# Replacing residues in a nanobody against a 25S rRNA methyltransferase

The target is the 25S rRNA adenine-N(1) methyltransferase from Saccharomycetales.

Target sequence: MILQQDFMKRDLPKSDKEKYNLISCSLVLNFVPSHEERGQMLKRITQFLKKPVASIDKSQQLRLLSSLFLVLPLPCVTNSRYLDKEHLQKIMKSLGFTQTFYHEAKKVAYWIFDWDGKIQRNASFTKKELHSGSNRNNFCITL

Starting nanobody, numbered sequentially like the target: DVQLQASGGGSVQAGGSLRLSCVASQNKEPFFAVGWYRQVPGSQRERVALIVDDVEFYAGSVEGRFTISRDNAKNSIYLQMNNLKPEDSAVYYCRAIRNGDYWGQGTQVTVSS

Folding the sequences together gives this model.
Amino acid sequence: MILQQDFMKRDLPKSDKEKYNLISCSLVLNFVPSHEERGQMLKRITQFLKKPVASIDKSQQLRLLSSLFLVLPLPCVTNSRYLDKEHLQKIMKSLGFTQTFYHEAKKVAYWIFDWDGKIQRNASFTKKELHSGSNRNNFCITL
Amino acid sequence: DVQLQASGGGSVQAGGSLRLSCVASQNKEPFFAVGWYRQVPGSQRERVALIVDDVEFYAGSVEGRFTISRDNAKNSIYLQMNNLKPEDSAVYYCRAIRNGDYWGQGTQVTVSS
């Protein structure tokens, strides 16, 4: 998989052969220091995913899915002032991603998001306090 | 190129168990993601179970009854299916993802009441 520092500088794919069916963003987003860069990284991932296709052949109604595997430290969505699981779903849905699997471990959370194949340019999310508390962290994603 | 060969299907009575196997032709690098899907004729193929980077995911309809596993040394992917129900009857397909997206040919599971 591509590391964060290389990914943001990589030339955009010029053809479908340079795109992927599955992209891993595993414990990468939490090391991006800027709230806006976190959102831009998620947005940029859609540029590297293949469009999902419905096959109409007899064996299948086989859909070639295009997905993001996302991993974050659990406190990013359970103990933040500015992000929770529901707000993350809203951000991801604005980029064309539907959450199709979720798994929560003691220290990390895991998602599979399926992409609808449409590049979204109008999504906007500003910093908004969702939860108060002196013991909450400030992890945030803006677009 | 990688070829996946699925096996282990068959007929079983409700409440029984089956173990599906899927062997990959390539043995040098582990797959990033592997999974089992199933399809009833006339329906869309549905995801049953996945391993993505050693994390297991299950469809709600099979959680607690099915277990996905893999053995990278044998290039093999498994689905242990317990407490089988008639609605589990389908063709089961394995899938593996590395830099390509590969599918097995399917193996039929038939559960009679």

Every structure and binding outcome described here is computed rather than measured.

## Round 1: D53E/D101N

The binder's Asp53, in CDR2, rests against target Phe69, and its Asp101, in CDR3, hydrogen-bonds to target Asn21. What happens when D53E/D101N lengthens one acid and neutralizes the other?

Predicted affinity is higher, and this design becomes the incumbent, the one to build on and compare against. Glu53 keeps Phe69 and gains a hydrogen bond to target Ser24, plausibly through its longer reach, while Asn101 still bonds to Asn21. Binder Val55 also meets Phe69, and Ile97 leaves target Leu22. Either replacement could account for the gain.

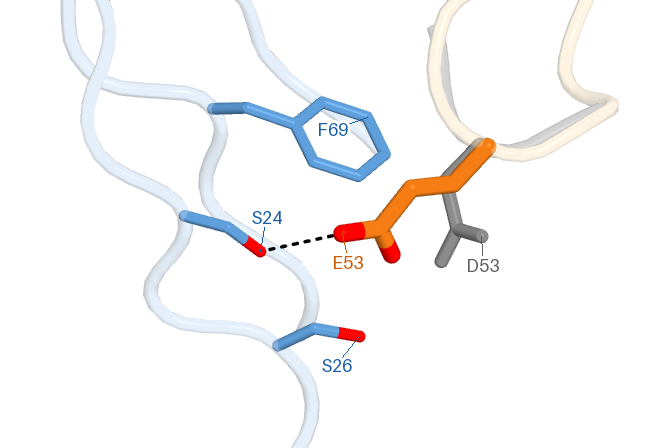
D53E, with the old side chain in gray, the new one in orange, and target Ser24, Ser26 and Phe69 in blue. Only one of the repeated predictions is pictured each time, with dashes for its possible hydrogen bonds; the description keeps to bonds found in a majority of the models.

## Round 2: E29Y/F32L/A33L

In CDR1, Glu29 has no lasting partner, Phe32 lies against target Leu22 and Ser24, and Ala33 just grazes Leu22. How does E29Y/F32L/A33L fare?

It is predicted to bind better and becomes the incumbent. Leu32 and Leu33 both contact Leu22, while Tyr29 finds no steady partner. Paired leucines may cover this hydrophobic spot more snugly, although no replacement is tested alone.

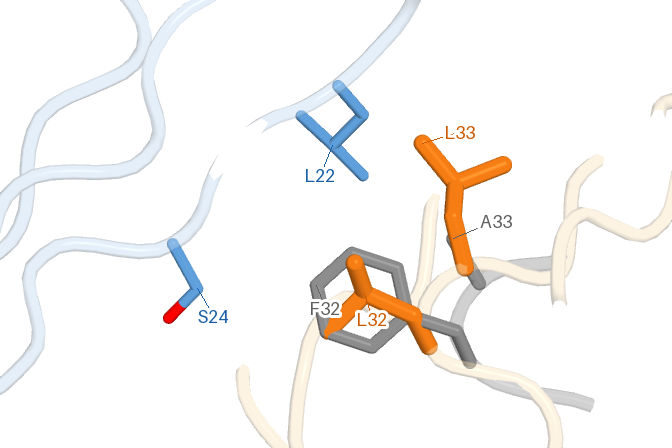
F32L and A33L beside target Leu22 and Ser24.

## Round 3: Y58F/R98N

Tyr58 in CDR2 brushes target Phe101, and Arg98 in CDR3 makes no stable contact. Does it matter if Y58F/R98N removes a hydroxyl and a charge?

The pair is predicted to be neutral, so the incumbent stays. Phe58 touches just as lightly and Asn98 remains unengaged, as suits positions peripheral to the interface.

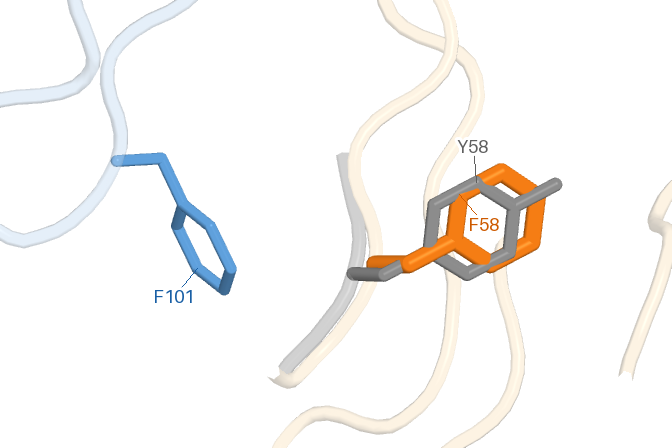
Y58F beside target Phe101.

## Round 4: V52I/E53S/F57W

In CDR2, Val52 and Glu53 touch target Phe69, and Glu53 bonds to Ser24. Binder Phe57 sits among the target's Phe69, Phe101, Tyr102, His103, Tyr110 and Ile112. What does V52I/E53S/F57W do here?

Predicted affinity is far lower, and the variant is dropped. It cannot be placed reliably on the target, so its contacts are unknown. The larger isoleucine and tryptophan may crowd a closely fitted patch.

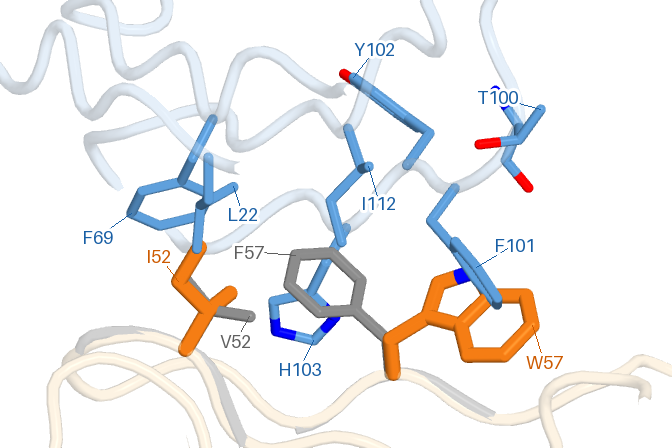
F57W and V52I laid onto the incumbent's pose, near target Phe69, Phe101, His103 and Ile112.

## Round 5: L33F/E53D/Y58K

Binder Leu33 contacts target Leu22, Glu53 engages Ser24 and Phe69, and Tyr58 skims Phe101. Which way does L33F/E53D/Y58K move the prediction?

The variant is predicted to bind much worse and is set aside. Phe33, Asp53 and Lys58 keep their nonpolar neighbors, but the Ser24 bond disappears. Binder Asn101 loses its bond to Asn21 and Val55 leaves His103, although Arg95 gains a bond to the backbone of target Leu65. Such scattered changes suggest a disturbed fit, perhaps from the bulky ring at 33.

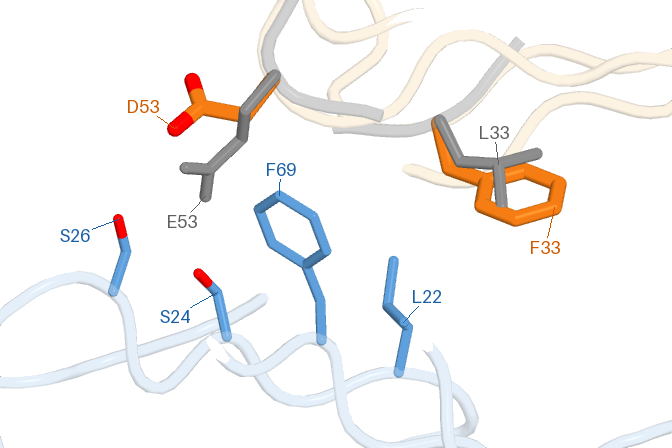
E53D and L33F with target Leu22, Ser24, Ser26 and Phe69.

## Round 6: A59N/N101D

Ala59 in CDR2 scarcely reaches target Phe101, while the binder's Asn101 bonds to target Asn21. What follows from A59N/N101D?

The pair is predicted to be deleterious, and the incumbent holds. Asn59 remains marginal, and Asp101 touches Asn21 without the hydrogen bond. Binder Val55 also loses Phe69. A carboxylate is costlier to strip of water than an amide, which may matter at 101, though Asn59 could contribute.

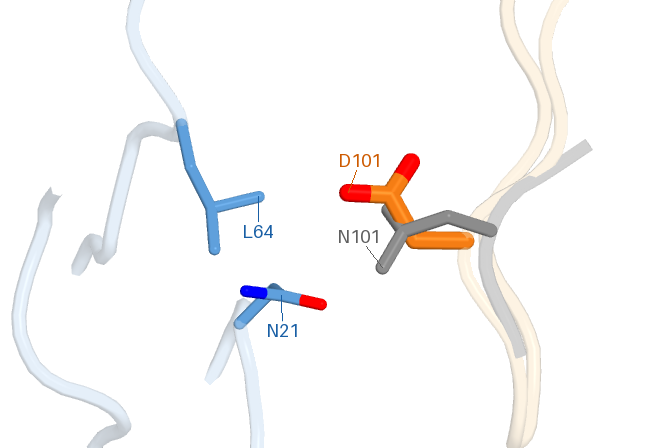
N101D beside target Asn21 and Leu64.

## Round 7: V52L/E53Y

Binder Val52 and Glu53 both lean on target Phe69, with Glu53 also bonding to Ser24. How does this surface receive the larger side chains of V52L/E53Y?

Predicted affinity falls steeply, and neither replacement is kept. No trustworthy binding arrangement emerges. Crowding around Phe69 is a reasonable guess, but there are no contacts to confirm it.

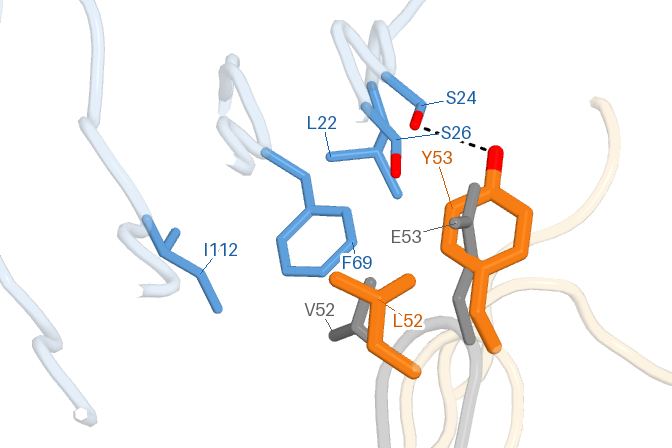
E53Y and V52L near target Ser24, Ser26 and Phe69.

## Round 8: Y29E/L32F/N101D

Binder Tyr29 has no steady contact, Leu32 meets target Leu22, and Asn101 bonds to Asn21. What if Y29E/L32F/N101D restores the starting residues at all three?

The result is predicted to bind worse and is discarded. Phe32 leaves Leu22 and only brushes target Met1 and Ile2, possibly because Leu33 now takes up room it needs. Binder Val55 loses Phe69. Asp101 keeps the Asn21 bond here, so any cost at that position has another source.

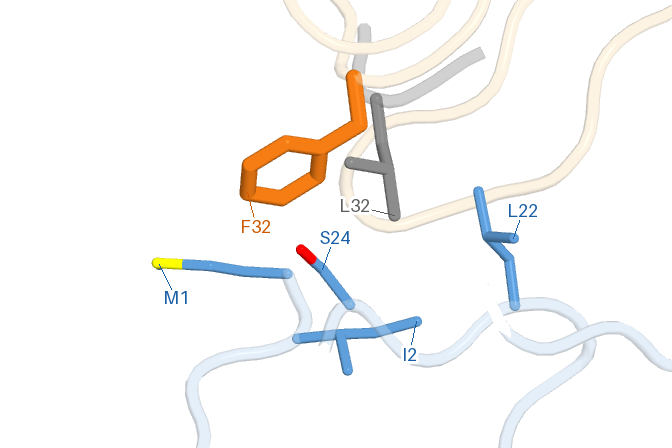
L32F with target Met1, Ile2, Leu22 and Ser24.

## Round 9: L33N/F57L

Binder Leu33 covers target Leu22, and Phe57 fills the aromatic patch around Phe69 and Phe101. What comes of L33N/F57L, which makes one polar and the other aliphatic?

It is predicted to be strongly deleterious, leaving the incumbent in place. Asn33 still meets Leu22, but Leu32 no longer does, and Leu57 misses target Tyr102. Binder Arg47 trades Leu65 for a bond to Ser67, Leu50 gains Ile112, and Val55 loses His103. Both hydrophobic patches are probably less well covered.

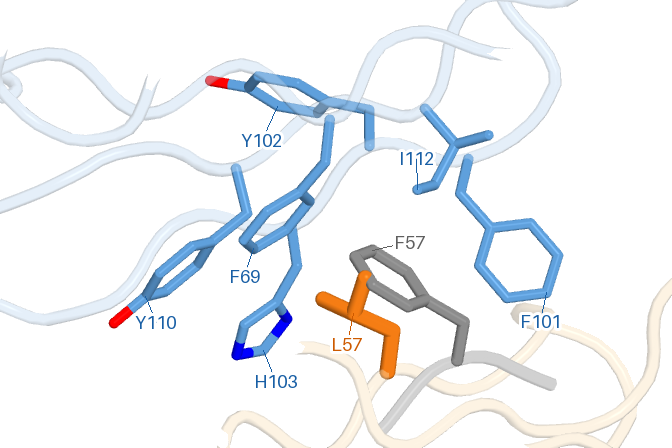
F57L among target Phe69, Phe101, Tyr102, His103, Tyr110 and Ile112.

## Round 10: L32F/F57Y

With binder Leu32 against target Leu22 and Phe57 in the aromatic patch, what is the effect of the added ring and hydroxyl in L32F/F57Y?

This variant is predicted to bind far worse and is not kept. Its position on the target is uncertain. Since Phe32 allows a defined complex in round 8, suspicion falls on Tyr57, whose hydroxyl may lack room or a partner.

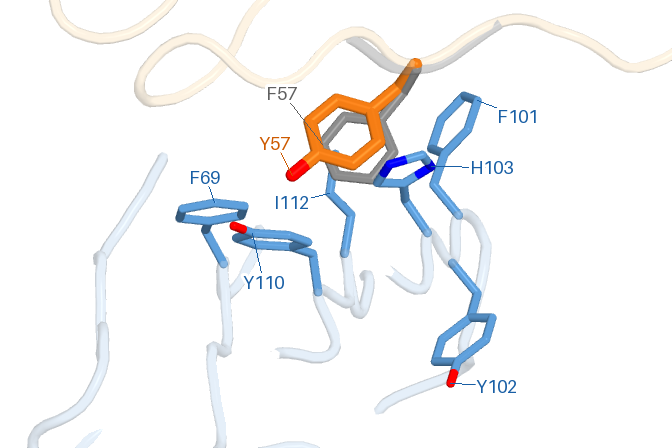
F57Y laid onto the incumbent's pose, near target Phe69, Phe101, His103 and Tyr110.

## Round 11: E53D/N101S

Binder Glu53 and Asn101 hydrogen-bond to target Ser24 and Asn21, respectively. What happens when E53D/N101S shortens both?

Predicted affinity is about the same, and the incumbent remains. Asp53 keeps only Phe69, Ser101 has no lasting contact, and binder Leu32 now reaches Ser24. Both hydrogen bonds are gone, so neither seems essential, though the new contact may compensate.

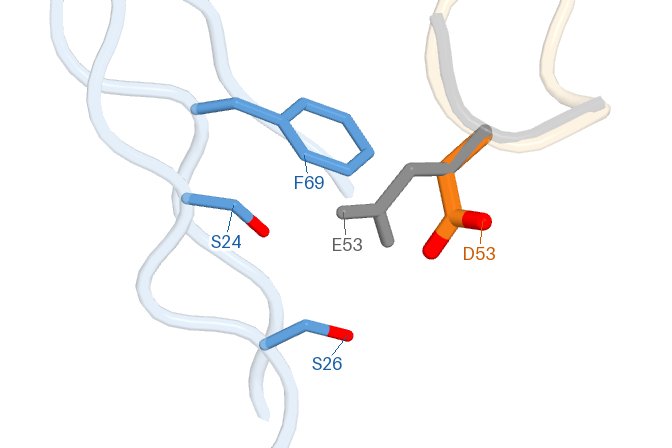
E53D beside target Ser24, Ser26 and Phe69.

## Round 12: L32I/E53L

Binder Leu32 rests on target Leu22, while Glu53 spans Ser24 and Phe69. How does L32I/E53L compare, with one branch point moved and one charge removed?

It is predicted to bind much worse and is dropped. Ile32 hardly reaches Leu22, Leu53 keeps Phe69 without bonding to Ser24, and binder Asn101 loses its Asn21 bond. Round 11 tolerates losing both bonds, so poorer packing at 32 or a nonpolar group beside Ser24 is the likelier cause.

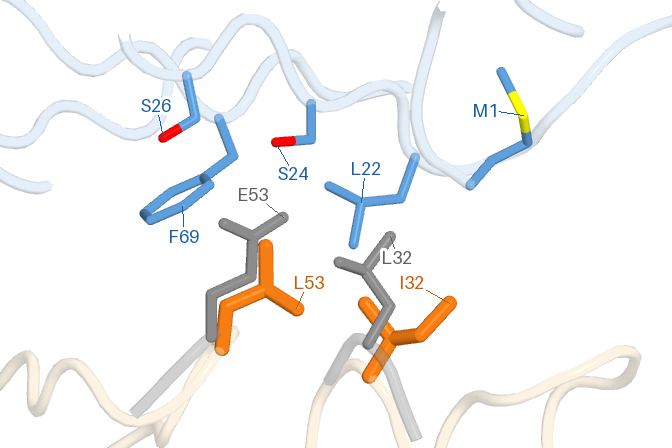
E53L and L32I with target Leu22, Ser24, Ser26 and Phe69.

## Round 13: R95M/N101F

In CDR3, Arg95 lightly touches target Leu64, and Asn101 bonds to Asn21. What does making both hydrophobic with R95M/N101F bring?

Predicted affinity is far lower, so the incumbent stands. Met95 has no stable partner, and the binder's new Phe101 lies against target Leu64 and Leu65. The nanobody shifts, and its Val55 loses Phe69. The new local contacts may come at the expense of the overall fit.

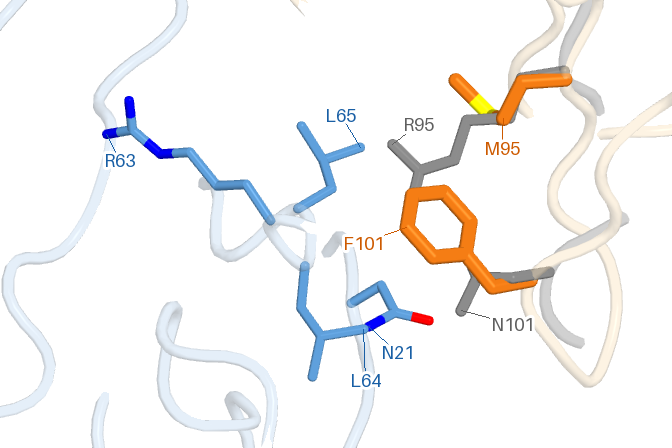
N101F and R95M near target Asn21, Arg63, Leu64 and Leu65.

## Round 14: L33R/V55G/N101D

Binder Leu33 meets target Leu22, Val55 in CDR2 touches Phe69, His103 and Tyr110, and Asn101 bonds to Asn21. Where does L33R/V55G/N101D lead?

The combination is predicted to be highly deleterious and is rejected. No dependable complex is available to inspect. Arginine would put charge against Leu22 and glycine would strip a side chain from the aromatic patch, and either could be costly.

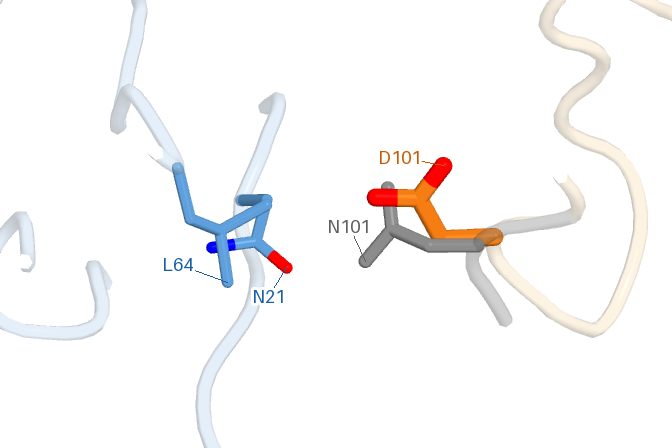
N101D laid onto the incumbent's pose, beside target Asn21 and Leu64.

## Round 15: E53D/N101D

Binder Glu53 bonds to target Ser24, and Asn101 to Asn21. What if E53D/N101D puts aspartate at both positions?

Predicted affinity is lower, and the incumbent is retained. Asp53 touches Phe69 and Asp101 touches Asn21, neither with a hydrogen bond. This variant differs from the neutral one of round 11 only in having aspartate for serine at 101, which suggests that negative charge there is a liability.

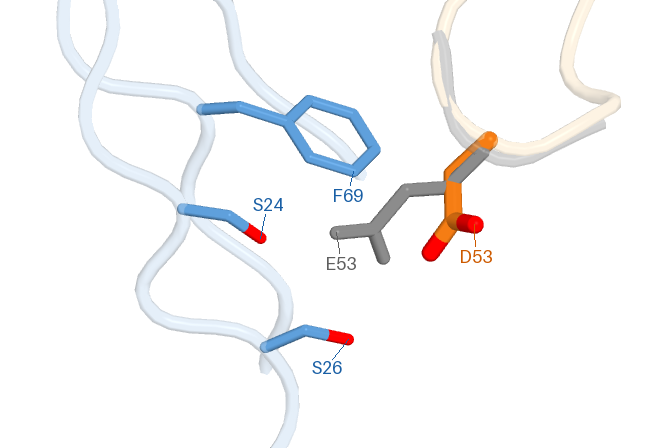
E53D with target Ser24, Ser26 and Phe69.

## Round 16: V55M/F57I

Binder Val55 and Phe57 share the target's Phe69, His103 and Tyr110. How does V55M/F57I do, changing their shapes while keeping both hydrophobic?

It is predicted to bind far worse and is set aside. Without a reliable placement, contacts cannot explain the loss, but this patch seems to require a particular shape as well as hydrophobicity.

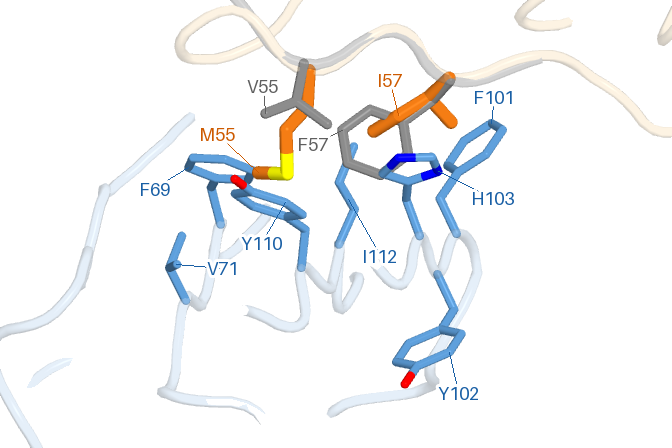
F57I and V55M laid onto the incumbent's pose, near target Phe69, Phe101, His103 and Tyr110.

## Round 17: D54G/Y58F

In CDR2, Asp54 has no steady target contact, and Tyr58 only grazes target Phe101. What does D54G/Y58F do?

The pair is predicted to be beneficial and joins the incumbent. Gly54 remains unengaged and Phe58 still grazes Phe101, so the contacts do not explain the gain. Y58F belongs to a neutral pair in round 3, which points toward Gly54 without isolating it. Glycine might ease the loop's turn or remove an unhelpful charge next to Glu53.

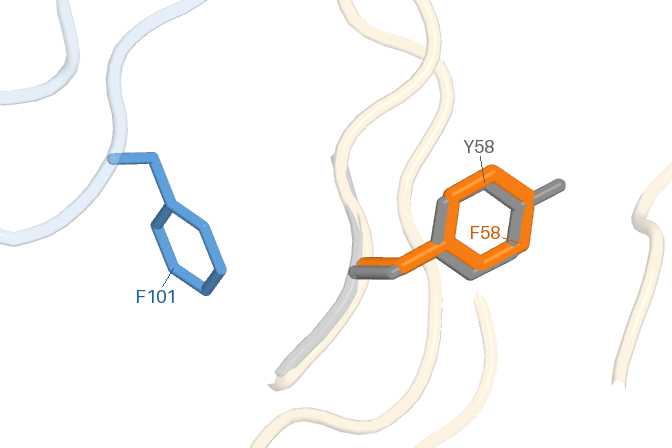
Y58F next to target Phe101.

## The resulting design: E29Y/F32L/A33L/D53E/D54G/Y58F/D101N

The best design combines rounds 1, 2 and 17. It is predicted to bind far better than the starting nanobody, and its interface is modelled with confidence.

Final sequence: DVQLQASGGGSVQAGGSLRLSCVASQNKYPFLLVGWYRQVPGSQRERVALIVEGVEFFAGSVEGRFTISRDNAKNSIYLQMNNLKPEDSAVYYCRAIRNGNYWGQGTQVTVSS

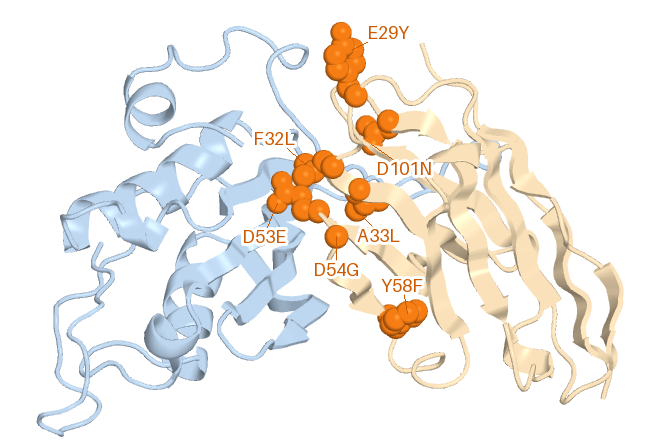
The whole final complex, with the target pale blue, the binder pale orange, and side chains that differ from the start as orange spheres.

## What does this target want from a binder?

The predictions favor a close hydrophobic fit between CDR2 and the target's strands. Binder Phe57 covers target Phe69, Phe101, Tyr102, His103, Tyr110 and Ile112, supported by the compact Val52 and Val55. Every variant that alters one of these three has much lower predicted affinity, though always alongside other replacements. At target Leu22, the favored cover is leucine at binder positions 32 and 33, joined by Ile97.

At binder position 53, the predictions favor glutamate, which reaches target Ser24, although aspartate can be tolerated. At 101 they favor a small, uncharged polar residue, asparagine or serine. Gly54 and Phe58 are favored as a pair despite making little contact.

The framework also contributes, though it is never varied. Binder Arg47 forms a salt bridge with target Asp114 and a hydrogen bond to Thr100. Gln39 and Gln44 bond to the backbones of target Gln61 and Ser55, while Arg45 and Leu50 lie against target Leu62 and Phe101.

The predictions argue against reshaping binder positions 55 and 57, enlarging 52, placing large hydrophobic residues at 53 or 101, putting aromatic or polar residues at 33, and returning negative charge to 101.